# Shaping a nanobody against RsfS

The target was ribosomal silencing factor RsfS from Egibacter rhizosphaerae.

Target sequence: MPARRVLDEAAAAAAAKQGQDLRALDLAELLGLTDYFLLLSATSERQLSTILDEVERRVREIGRRPDRREGTADSGWVVIDYGDVVVHAFLEEQRGFYALERLWADAPDVPLAVSASAR

Starting nanobody, numbered sequentially rather than by an antibody scheme: QVQLVETGGGLVQPGGSLRLSCTASGFTYTINMMTWYRQAPGKQRELVAVILSVGDITNYTDSVRGRFTISRDNTKNMVYLQMNSLKPEDTAVYYCNVNGDDSWGQGTQVTVSS

Predicted complex (target, then binder):
């Protein structure tokens, strides 16, 4: 299954559950094995859990399971690692979101079919 | 309590090497990211290097790329910064951080002078 397909399904899943600040970074030239980061945020632990469950459900429907999942919704930062795609999901105001963006500022954005936050 | 302890700083000549260590303890959350920052006198604190727990993915600010190497030991909650080919502009207090948290240690002074 192509990494782009996994990325697009994860982003669509997050958007369907009102995920905010959706942003995808192209890491293929910077990292040899990981092609994409998907960053997103949620306004509550419950929404974060709902987003993550939907991401895993839809990505499983295209035949992919995570290599690992780290963190918990109550910690404010959860990682779903598919190998070629890494999903970083944050509670709103988790400062790690901005540190990731700054440290990979030179990575190209990947256009997503779903719109970013409307707010 | 959350504690960060940086060690390994010192005085070196240009071209020299140092290895910094940081021990992190007292965190109640999963550590997904460890970073090194530095702050020179009169300057803003700047990001130097990052290592993510997933896949040991790393990145560096341009001024240190190829000279510095970040690594970690998850079994001990330790992060390291190997600094080679040191330059005077690397002179700063170096700090580690976890997950972008507000907690900071005292840092370790690195001085590179000709």
């Amino acid at each position: 299954m192509p990494a782009r397909r996994v990325l697009d399904e994860a982003a669509a899943a997050a958007a369907a559950k009102q995920g905010q600040d959706l942003r995808a970074l192209d890491l293929a030239e910077l990292l040899g094995l990981t092609d994409y980061f998907l960053l997103l945020s949620a306004t509550s632990e419950r929404q974060l859990s709902t987003i993550l469950d939907e991401v895993e459900r839809r990505v499983r429907e295209i035949g992919r399971r995570p290599d690992r999942r780290e963190g918990t919704a109550d910690s404010g930062w959860v990682v779903i690692d598919y190998g070629d795609v890494v999903v970083h999901a944050f509670l709103e105001e988790q400062r790690g979101f901005y540190a990731l963006e700054r440290l990979w500022a030179d990575a190209p954005d990947v256009p997503l079919a779903v719109s970013a936050s409307a707010r | 309590q959350v504690q960060l302890v940086e060690t390994g700083g010192g005085l070196v000549q240009p071209g020299g090497s140092l290895r910094l260590s940081c021990t992190a303890s007292g965190f109640t959350y999963t550590i997904n990211m460890m970073t090194w920052y530095r702050q020179a006198p009169g300057k803003q604190r700047e990001l130097v290097a990052v290592i993510l727990s997933v896949g040991d993915i790393t990145n560096y600010t341009d001024s240190v790329r190829g000279r510095f190497t970040i690594s970690r030991d998850n079994t001990k909650n330790m992060v390291y910064l190997q600094m080679n080919s040191l330059k005077p502009e690397d002179t700063a207090v170096y700090y580690c951080n976890v997950n972008g948290d507000d907690s900071w240690g005292q840092g370790t002074q690195v001085t590179v002078s000709s």

Binding was never measured; all structures and outcomes here are computed predictions.

## CDR2 and the surface around target Trp104

The first design carried p.Leu52Met in the nanobody's CDR2, where leucine had rested against target Phe37, Leu100 and Trp104. Computed binding went down relative to the starting sequence, which remained the incumbent, the best design so far. The variant could not be placed reliably on the target, so its contacts were unknown. A compact, branched leucine may have suited this hydrophobic patch better than a flexible methionine.

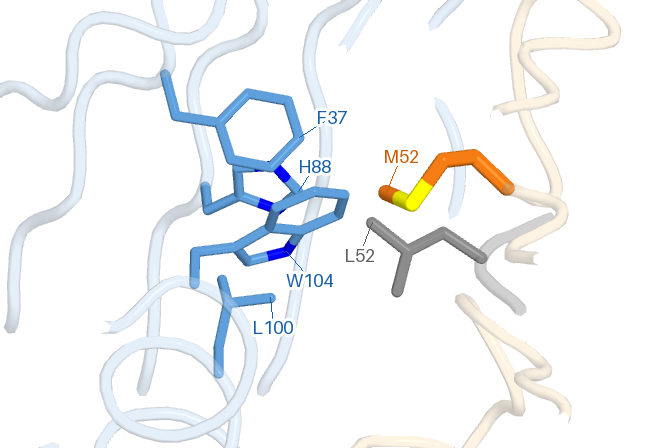
The p.Leu52Met swap, with the old side chain in gray, the new one in orange, and target Phe37, His88, Leu100 and Trp104 in blue. The close-ups each come from a single predicted structure, whose polar contacts are dashed; a bond that most other predictions lack is treated as absent in the text.

The swap p.Asn59Gly removed a CDR2 side chain that hydrogen-bonded to the backbone of target Leu103 and lay against Trp104. It was predicted to weaken binding and was dropped. No dependable binding geometry emerged, but glycine has no side chain to take over either role, which probably explained the loss.

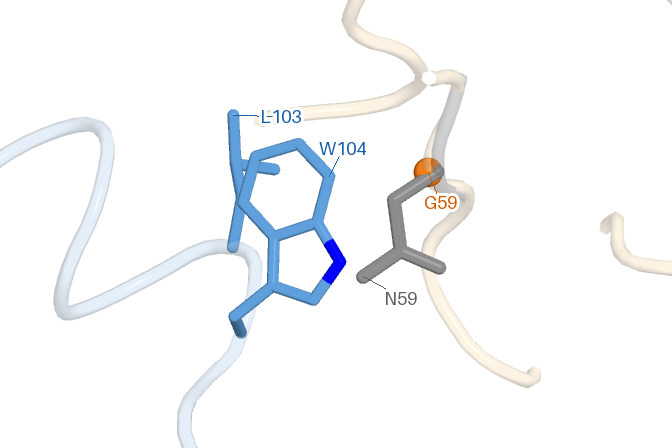
The p.Asn59Gly variant laid onto the incumbent's pose, beside target Leu103 and Trp104.

## CDR3 and its neighbors

In CDR3, p.Asn99Val replaced an asparagine that touched target Trp77. The modelled interaction got much weaker, and the starting sequence stayed. The complex was too uncertain for contacts to explain why, though trading a polar amide for a branched hydrophobic group may have disturbed the loop.

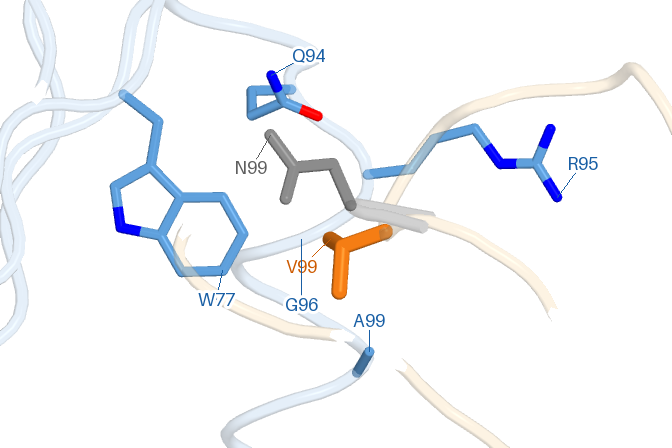
The p.Asn99Val variant laid onto the incumbent's pose, near target Trp77, Arg95 and Ala99.

The next design, p.Ser53Thr/p.Gly100Lys, changed both CDR2 and CDR3. Ser53 had hydrogen-bonded to target Glu70, while Gly100 only grazed target Arg95. Computed binding went up sharply, and this design became the incumbent.

Lys100 lay along target Phe97 and Tyr98, both in a helix, and hydrogen-bonded to their backbones. Thr53 gave up the Glu70 bond and merely brushed target Arg68. Elsewhere, binder Met33, Val54 and Ile57 reached target Tyr98, Glu70 and Thr34, respectively, while binder Leu47 left target Arg102 and Leu103, and binder Val50 also left Leu103. Lysine can lay its long carbon chain against aromatic rings while offering its amine to backbone carbonyls. That was a plausible source of the gain, but neither swap was tested alone.

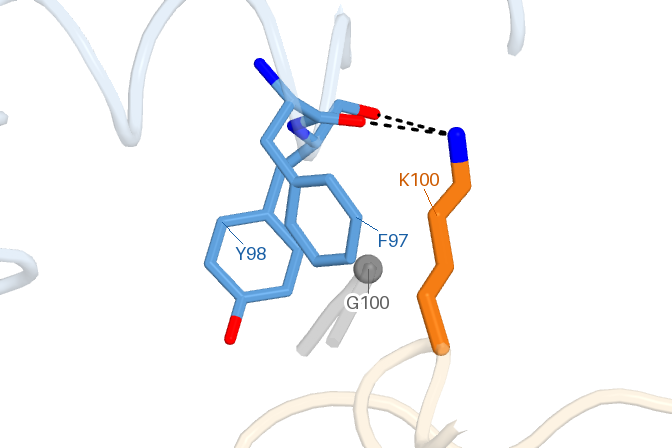
The p.Gly100Lys swap with target Phe97 and Tyr98.

## CDR2, CDR1 and the target's strands

With p.Gly55Arg, a long, positively charged side chain entered a CDR2 position that had made no consistent contact. The swap was predicted to strengthen binding and was carried forward. Arg55 formed salt bridges with target Asp67 and Asp81 and leaned on Asp81 and Gly83. Binder Val54 exchanged target Arg68 and Glu70 for Val86, and binder Leu52 lost target Leu100. Pairing a positive charge with this acidic patch apparently outweighed those losses.

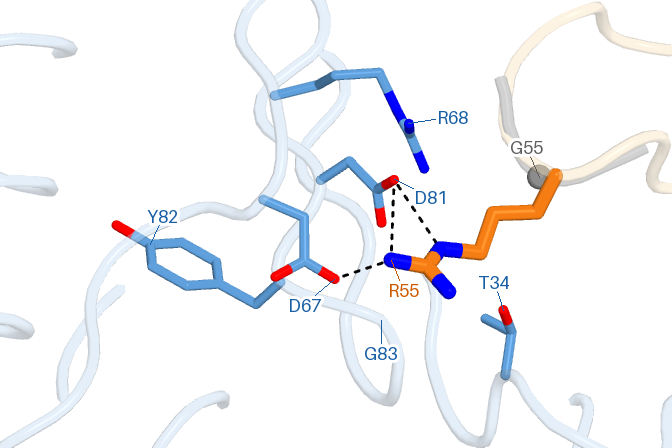
The p.Gly55Arg swap with target Asp67, Arg68, Asp81 and Gly83.

Two CDR2 valines changed in p.Val50Trp/p.Val54Thr. Val50 had touched target Trp104, and Val54 had sat against Val79, Asp81 and Val86 on the target's strands. Computed binding fell steeply, so the incumbent stood. The nanobody adopted a different pose, with Trp50 against target Leu31 and Leu33, and Thr54 against target Trp77. The bulky indole may not have fitted the earlier arrangement, or threonine's hydroxyl may have been unwelcome among the target's valines; the effects could not be separated.

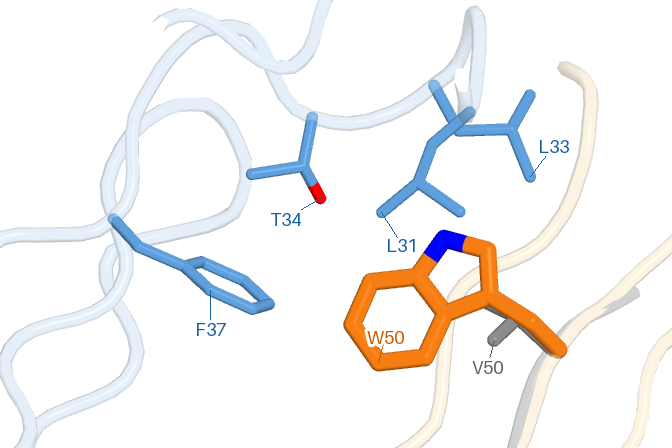
The p.Val50Trp swap, with the old binder laid onto the new pose, near target Leu31, Leu33, Thr34 and Phe37.

The design p.Met33Tyr/p.Thr58Leu altered a CDR1 methionine that contacted target Trp77 and Tyr98, and a CDR2 threonine whose backbone hydrogen-bonded to target Trp104. The modelled interaction became far weaker, and neither swap was kept.

Tyr33 retained the methionine's partners, added target Leu103 and bonded to the backbone of Tyr98. Leu58, however, only skimmed target Leu31 and Trp104. Hydrogen bonds from binder Asn99 to target Tyr98 and from binder Lys100 to target Phe97 also vanished. The new contacts in one place seem to have been outweighed by losses elsewhere, and either swap could have been responsible.

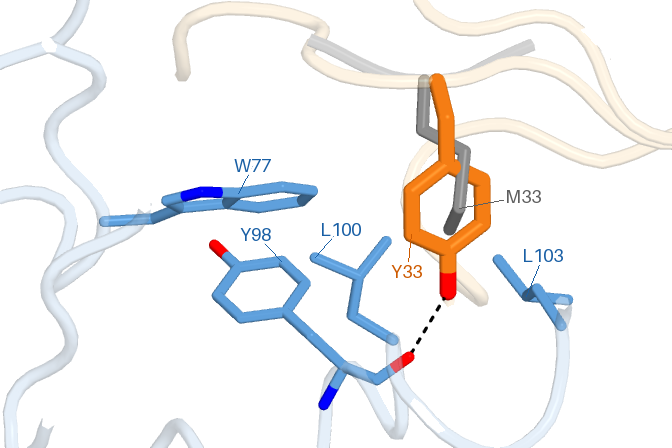
The p.Met33Tyr swap with target Trp77, Tyr98, Leu100 and Leu103.

## The end of CDR2 beside target Leu31 and Trp104

The swap p.Ile57Leu moved a branch point in a side chain that nestled against target Leu31, Thr34, Phe37 and Trp104. It was predicted to weaken binding, and isoleucine stayed. Leu57 kept the other partners but lost Trp104, suggesting that shape mattered here even at equal size.

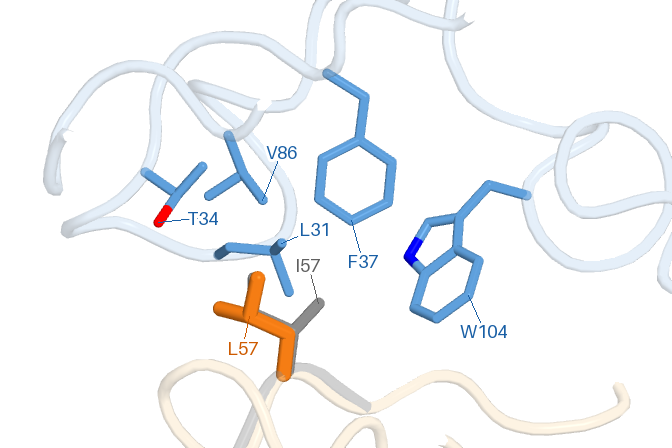
The p.Ile57Leu swap among target Leu31, Thr34, Phe37 and Trp104.

Next came p.Thr58Ala/p.Asn59Gly. In the incumbent, Thr58 bonded through its backbone to target Trp104, while Asn59 touched that tryptophan and hydrogen-bonded to target Asp106 and the Leu103 backbone. Computed binding went down, and the pair was discarded. Both smaller residues made only glancing contacts, and their hydrogen bonds were gone. A regained bond from binder Asn32 to the backbone of target Trp77 evidently did not compensate. The result agreed with p.Asn59Gly alone, leaving the alanine's share unclear.

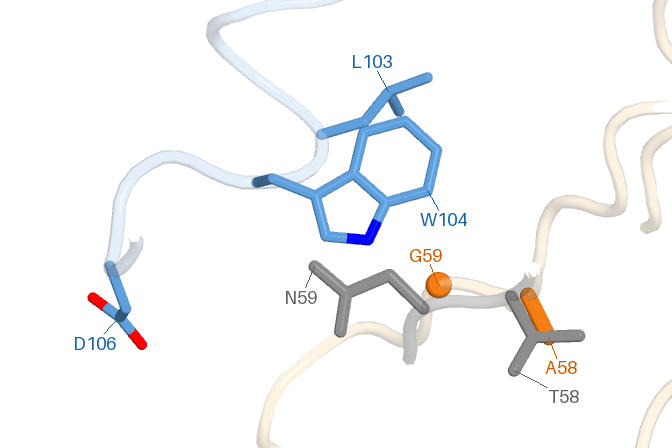
The p.Thr58Ala/p.Asn59Gly swaps with target Leu103, Trp104 and Asp106.

The design p.Ile57Val trimmed a carbon from the isoleucine that met target Leu31, Thr34, Phe37 and Trp104. Predicted binding was essentially unchanged, so the incumbent was retained. Val57 lost Thr34 but held the rest, including Trp104. Valine and isoleucine both branch at the beta carbon, unlike leucine, so that shape and the Trp104 contact probably mattered more than reaching Thr34.

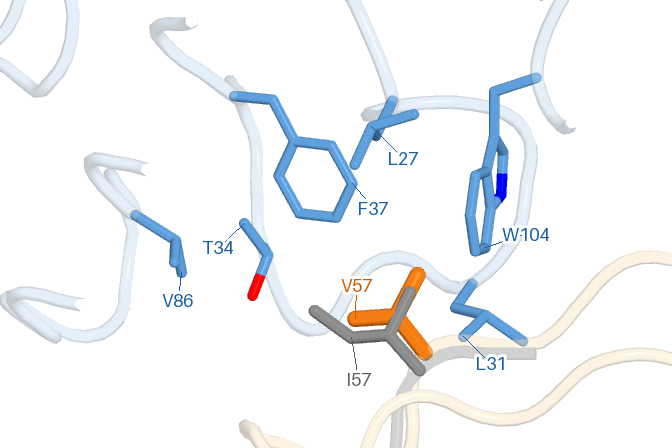
The p.Ile57Val swap among target Leu31, Thr34, Phe37 and Trp104.

## The target's acidic and aromatic patches

In p.Arg55Ser/p.Lys100Ile, two positive side chains became neutral. Arg55 had formed salt bridges with target Asp67 and Asp81, and Lys100 had lain against target Phe97 and Tyr98 and bonded to their backbones. The pair was predicted to weaken binding greatly and was not adopted. Ser55 scarcely reached Asp81, and Ile100 touched target Ala99 instead of the aromatic residues. The salt bridge from binder Arg65 to target Asp106 also disappeared. Serine lacks arginine's reach and charge, and isoleucine's side chain cannot donate hydrogen bonds, so both may have contributed.

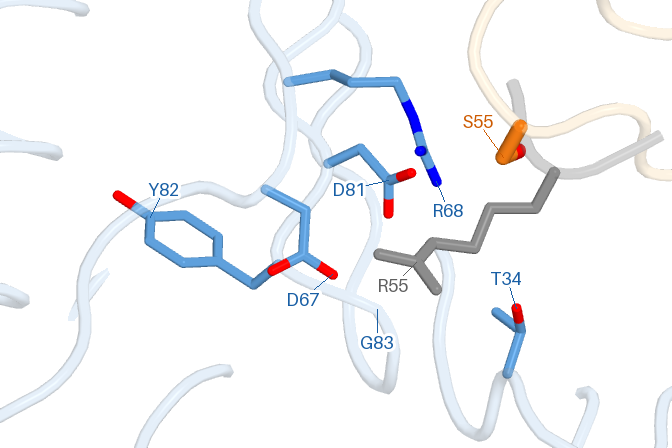
The p.Arg55Ser swap with target Asp67, Arg68, Asp81 and Gly83.

The design p.Leu52Val/p.Lys100Arg kept each residue's chemical class. Leu52 had contacted target Phe37 and Trp104, and Lys100 had engaged target Phe97 and Tyr98. The modelled interaction got much weaker, leaving the incumbent in place. Val52 reached only Trp104, while Arg100 rested on Tyr98 without the lysine's hydrogen bonds. Valine was perhaps too short, and arginine's broad, flat tip may have fitted poorly where an amine had sat, although neither effect was isolated.

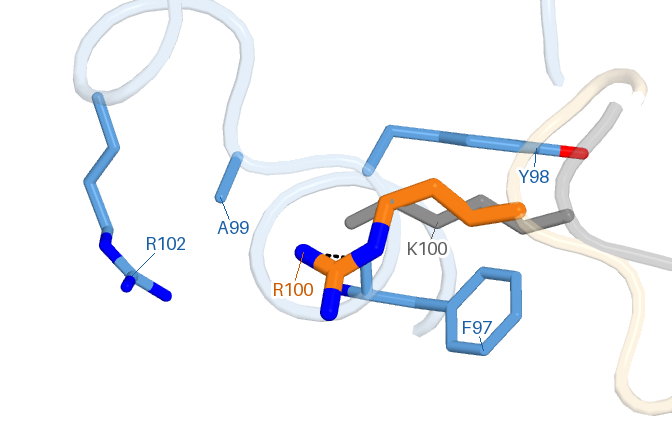
The p.Lys100Arg swap with target Phe97, Tyr98, Ala99 and Arg102.

On its own, p.Leu52Asp replaced the same leucine beside target Phe37 and Trp104. Computed binding dropped a long way, and the swap was rejected. No trustworthy pose was obtained. Burying a carboxylate against aromatic rings strips it of water without supplying a countercharge, a likely reason that aspartate was so poorly tolerated.

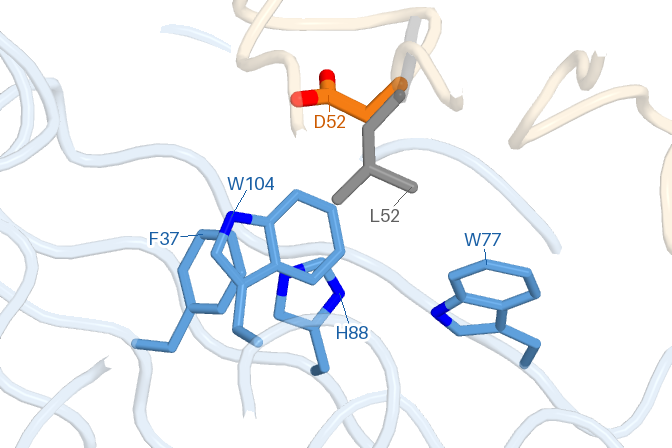
The p.Leu52Asp variant laid onto the incumbent's pose, near target Phe37, Trp77, His88 and Trp104.

## CDR3 and CDR1 around target Tyr98 and Trp77

The swap p.Asn99Arg lengthened a CDR3 residue that touched target Tyr98 and bonded to it through its own backbone. This was predicted to weaken binding, so asparagine remained. Arg99 preserved those contacts and added a hydrogen bond to the backbone of target Phe97. Its neighbor Lys100, however, lost its own bond to Phe97 and its packing against both aromatic residues. The arginine appeared to compete with lysine for the same site.

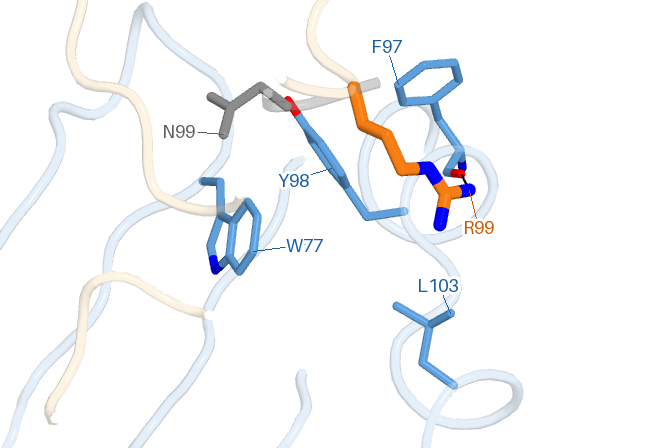
The p.Asn99Arg swap with target Trp77, Phe97, Tyr98 and Leu103.

In CDR1, p.Asn32Leu replaced an asparagine that lay against target Trp77. The modelled interaction got stronger, making this design the incumbent. Leu32 kept Trp77 and extended to target Glu70 and Val79. The asparagine's original hydrogen bond to the Trp77 backbone was already absent from the previous incumbent, so a nonpolar residue of similar size probably gained packing at little cost.

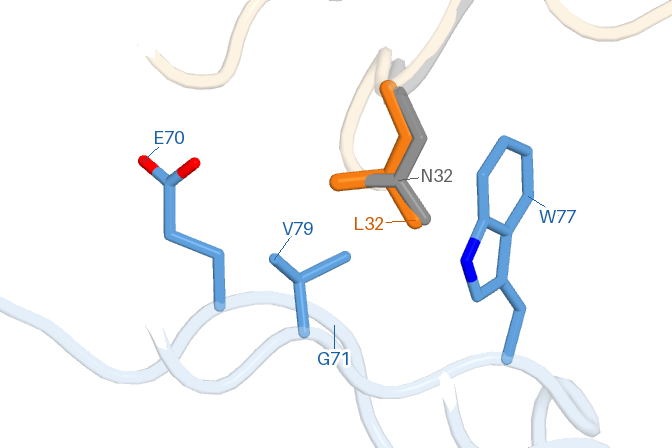
The p.Asn32Leu swap with target Glu70, Gly71, Trp77 and Val79.

On that background, p.Asn99Gly removed the side chain from a residue whose backbone hydrogen-bonded to target Tyr98. Computed binding went down sharply, and the incumbent held. Gly99 made only faint contact with target Phe97 and Tyr98. Binder Lys100 lost its bond to target Phe97, binder Thr58 lost its bond to target Trp104, and binder Leu32 exchanged target Val79 for Gly71. Glycine may have loosened CDR3 and shifted the wider interface. Together with the valine and arginine results, this suggested that asparagine helped position the loop.

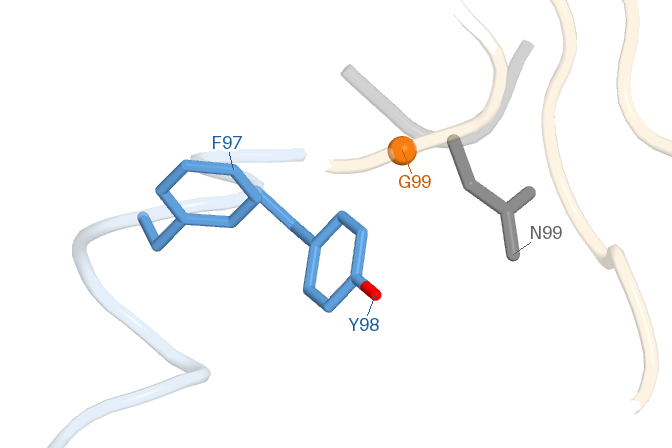
The p.Asn99Gly swap with target Phe97 and Tyr98.

## The whole interface

The best design overall carried p.Asn32Leu/p.Ser53Thr/p.Gly55Arg/p.Gly100Lys. Its interface was modelled with confidence, and its predicted binding was far stronger than that of the starting nanobody.

Final sequence: QVQLVETGGGLVQPGGSLRLSCTASGFTYTILMMTWYRQAPGKQRELVAVILTVRDITNYTDSVRGRFTISRDNTKNMVYLQMNSLKPEDTAVYYCNVNKDDSWGQGTQVTVSS

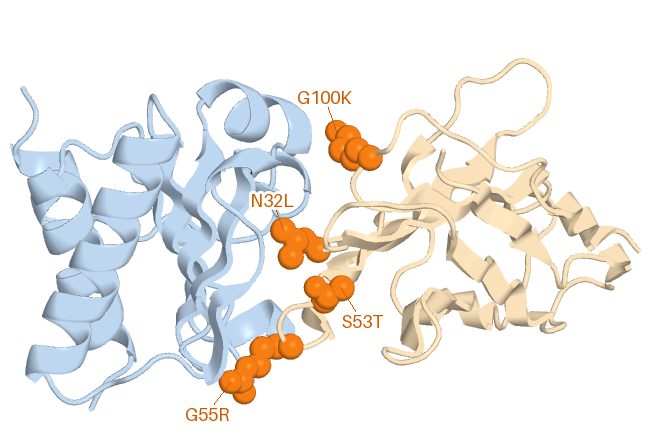
The final complex, with the target in pale blue, the binder in pale orange and the side chains that differ from the start as orange spheres.

For RsfS, the predictions favored a closely fitted hydrophobic center. On the binder, that meant leucine at 52 and isoleucine or valine at 57 against target Phe37 and Trp104, with leucine at 32 over target Trp77 and Val79. Binder Met33, Val50 and Val54 completed this surface, though they were changed only in paired swaps.

Around that center, they favored polar groups of suitable reach: arginine at 55 for target Asp67 and Asp81, asparagine at 59 for target Asp106 and the Leu103 backbone, and asparagine at 99 beside lysine at 100 for target Phe97 and Tyr98. The lysine's benefit was seen only together with binder Thr53. The binder's Thr58 backbone and framework Arg65 added links to target Trp104 and Asp106, respectively.

The predictions argued against methionine or aspartate at 52, leucine at 57, glycine at 59, and valine, arginine or glycine at 99. Paired swaps that brought bulky aromatics to 33 or 50, or replaced Lys100, were also disfavored. Contacts gained at one position were a poor guide whenever established contacts were lost elsewhere.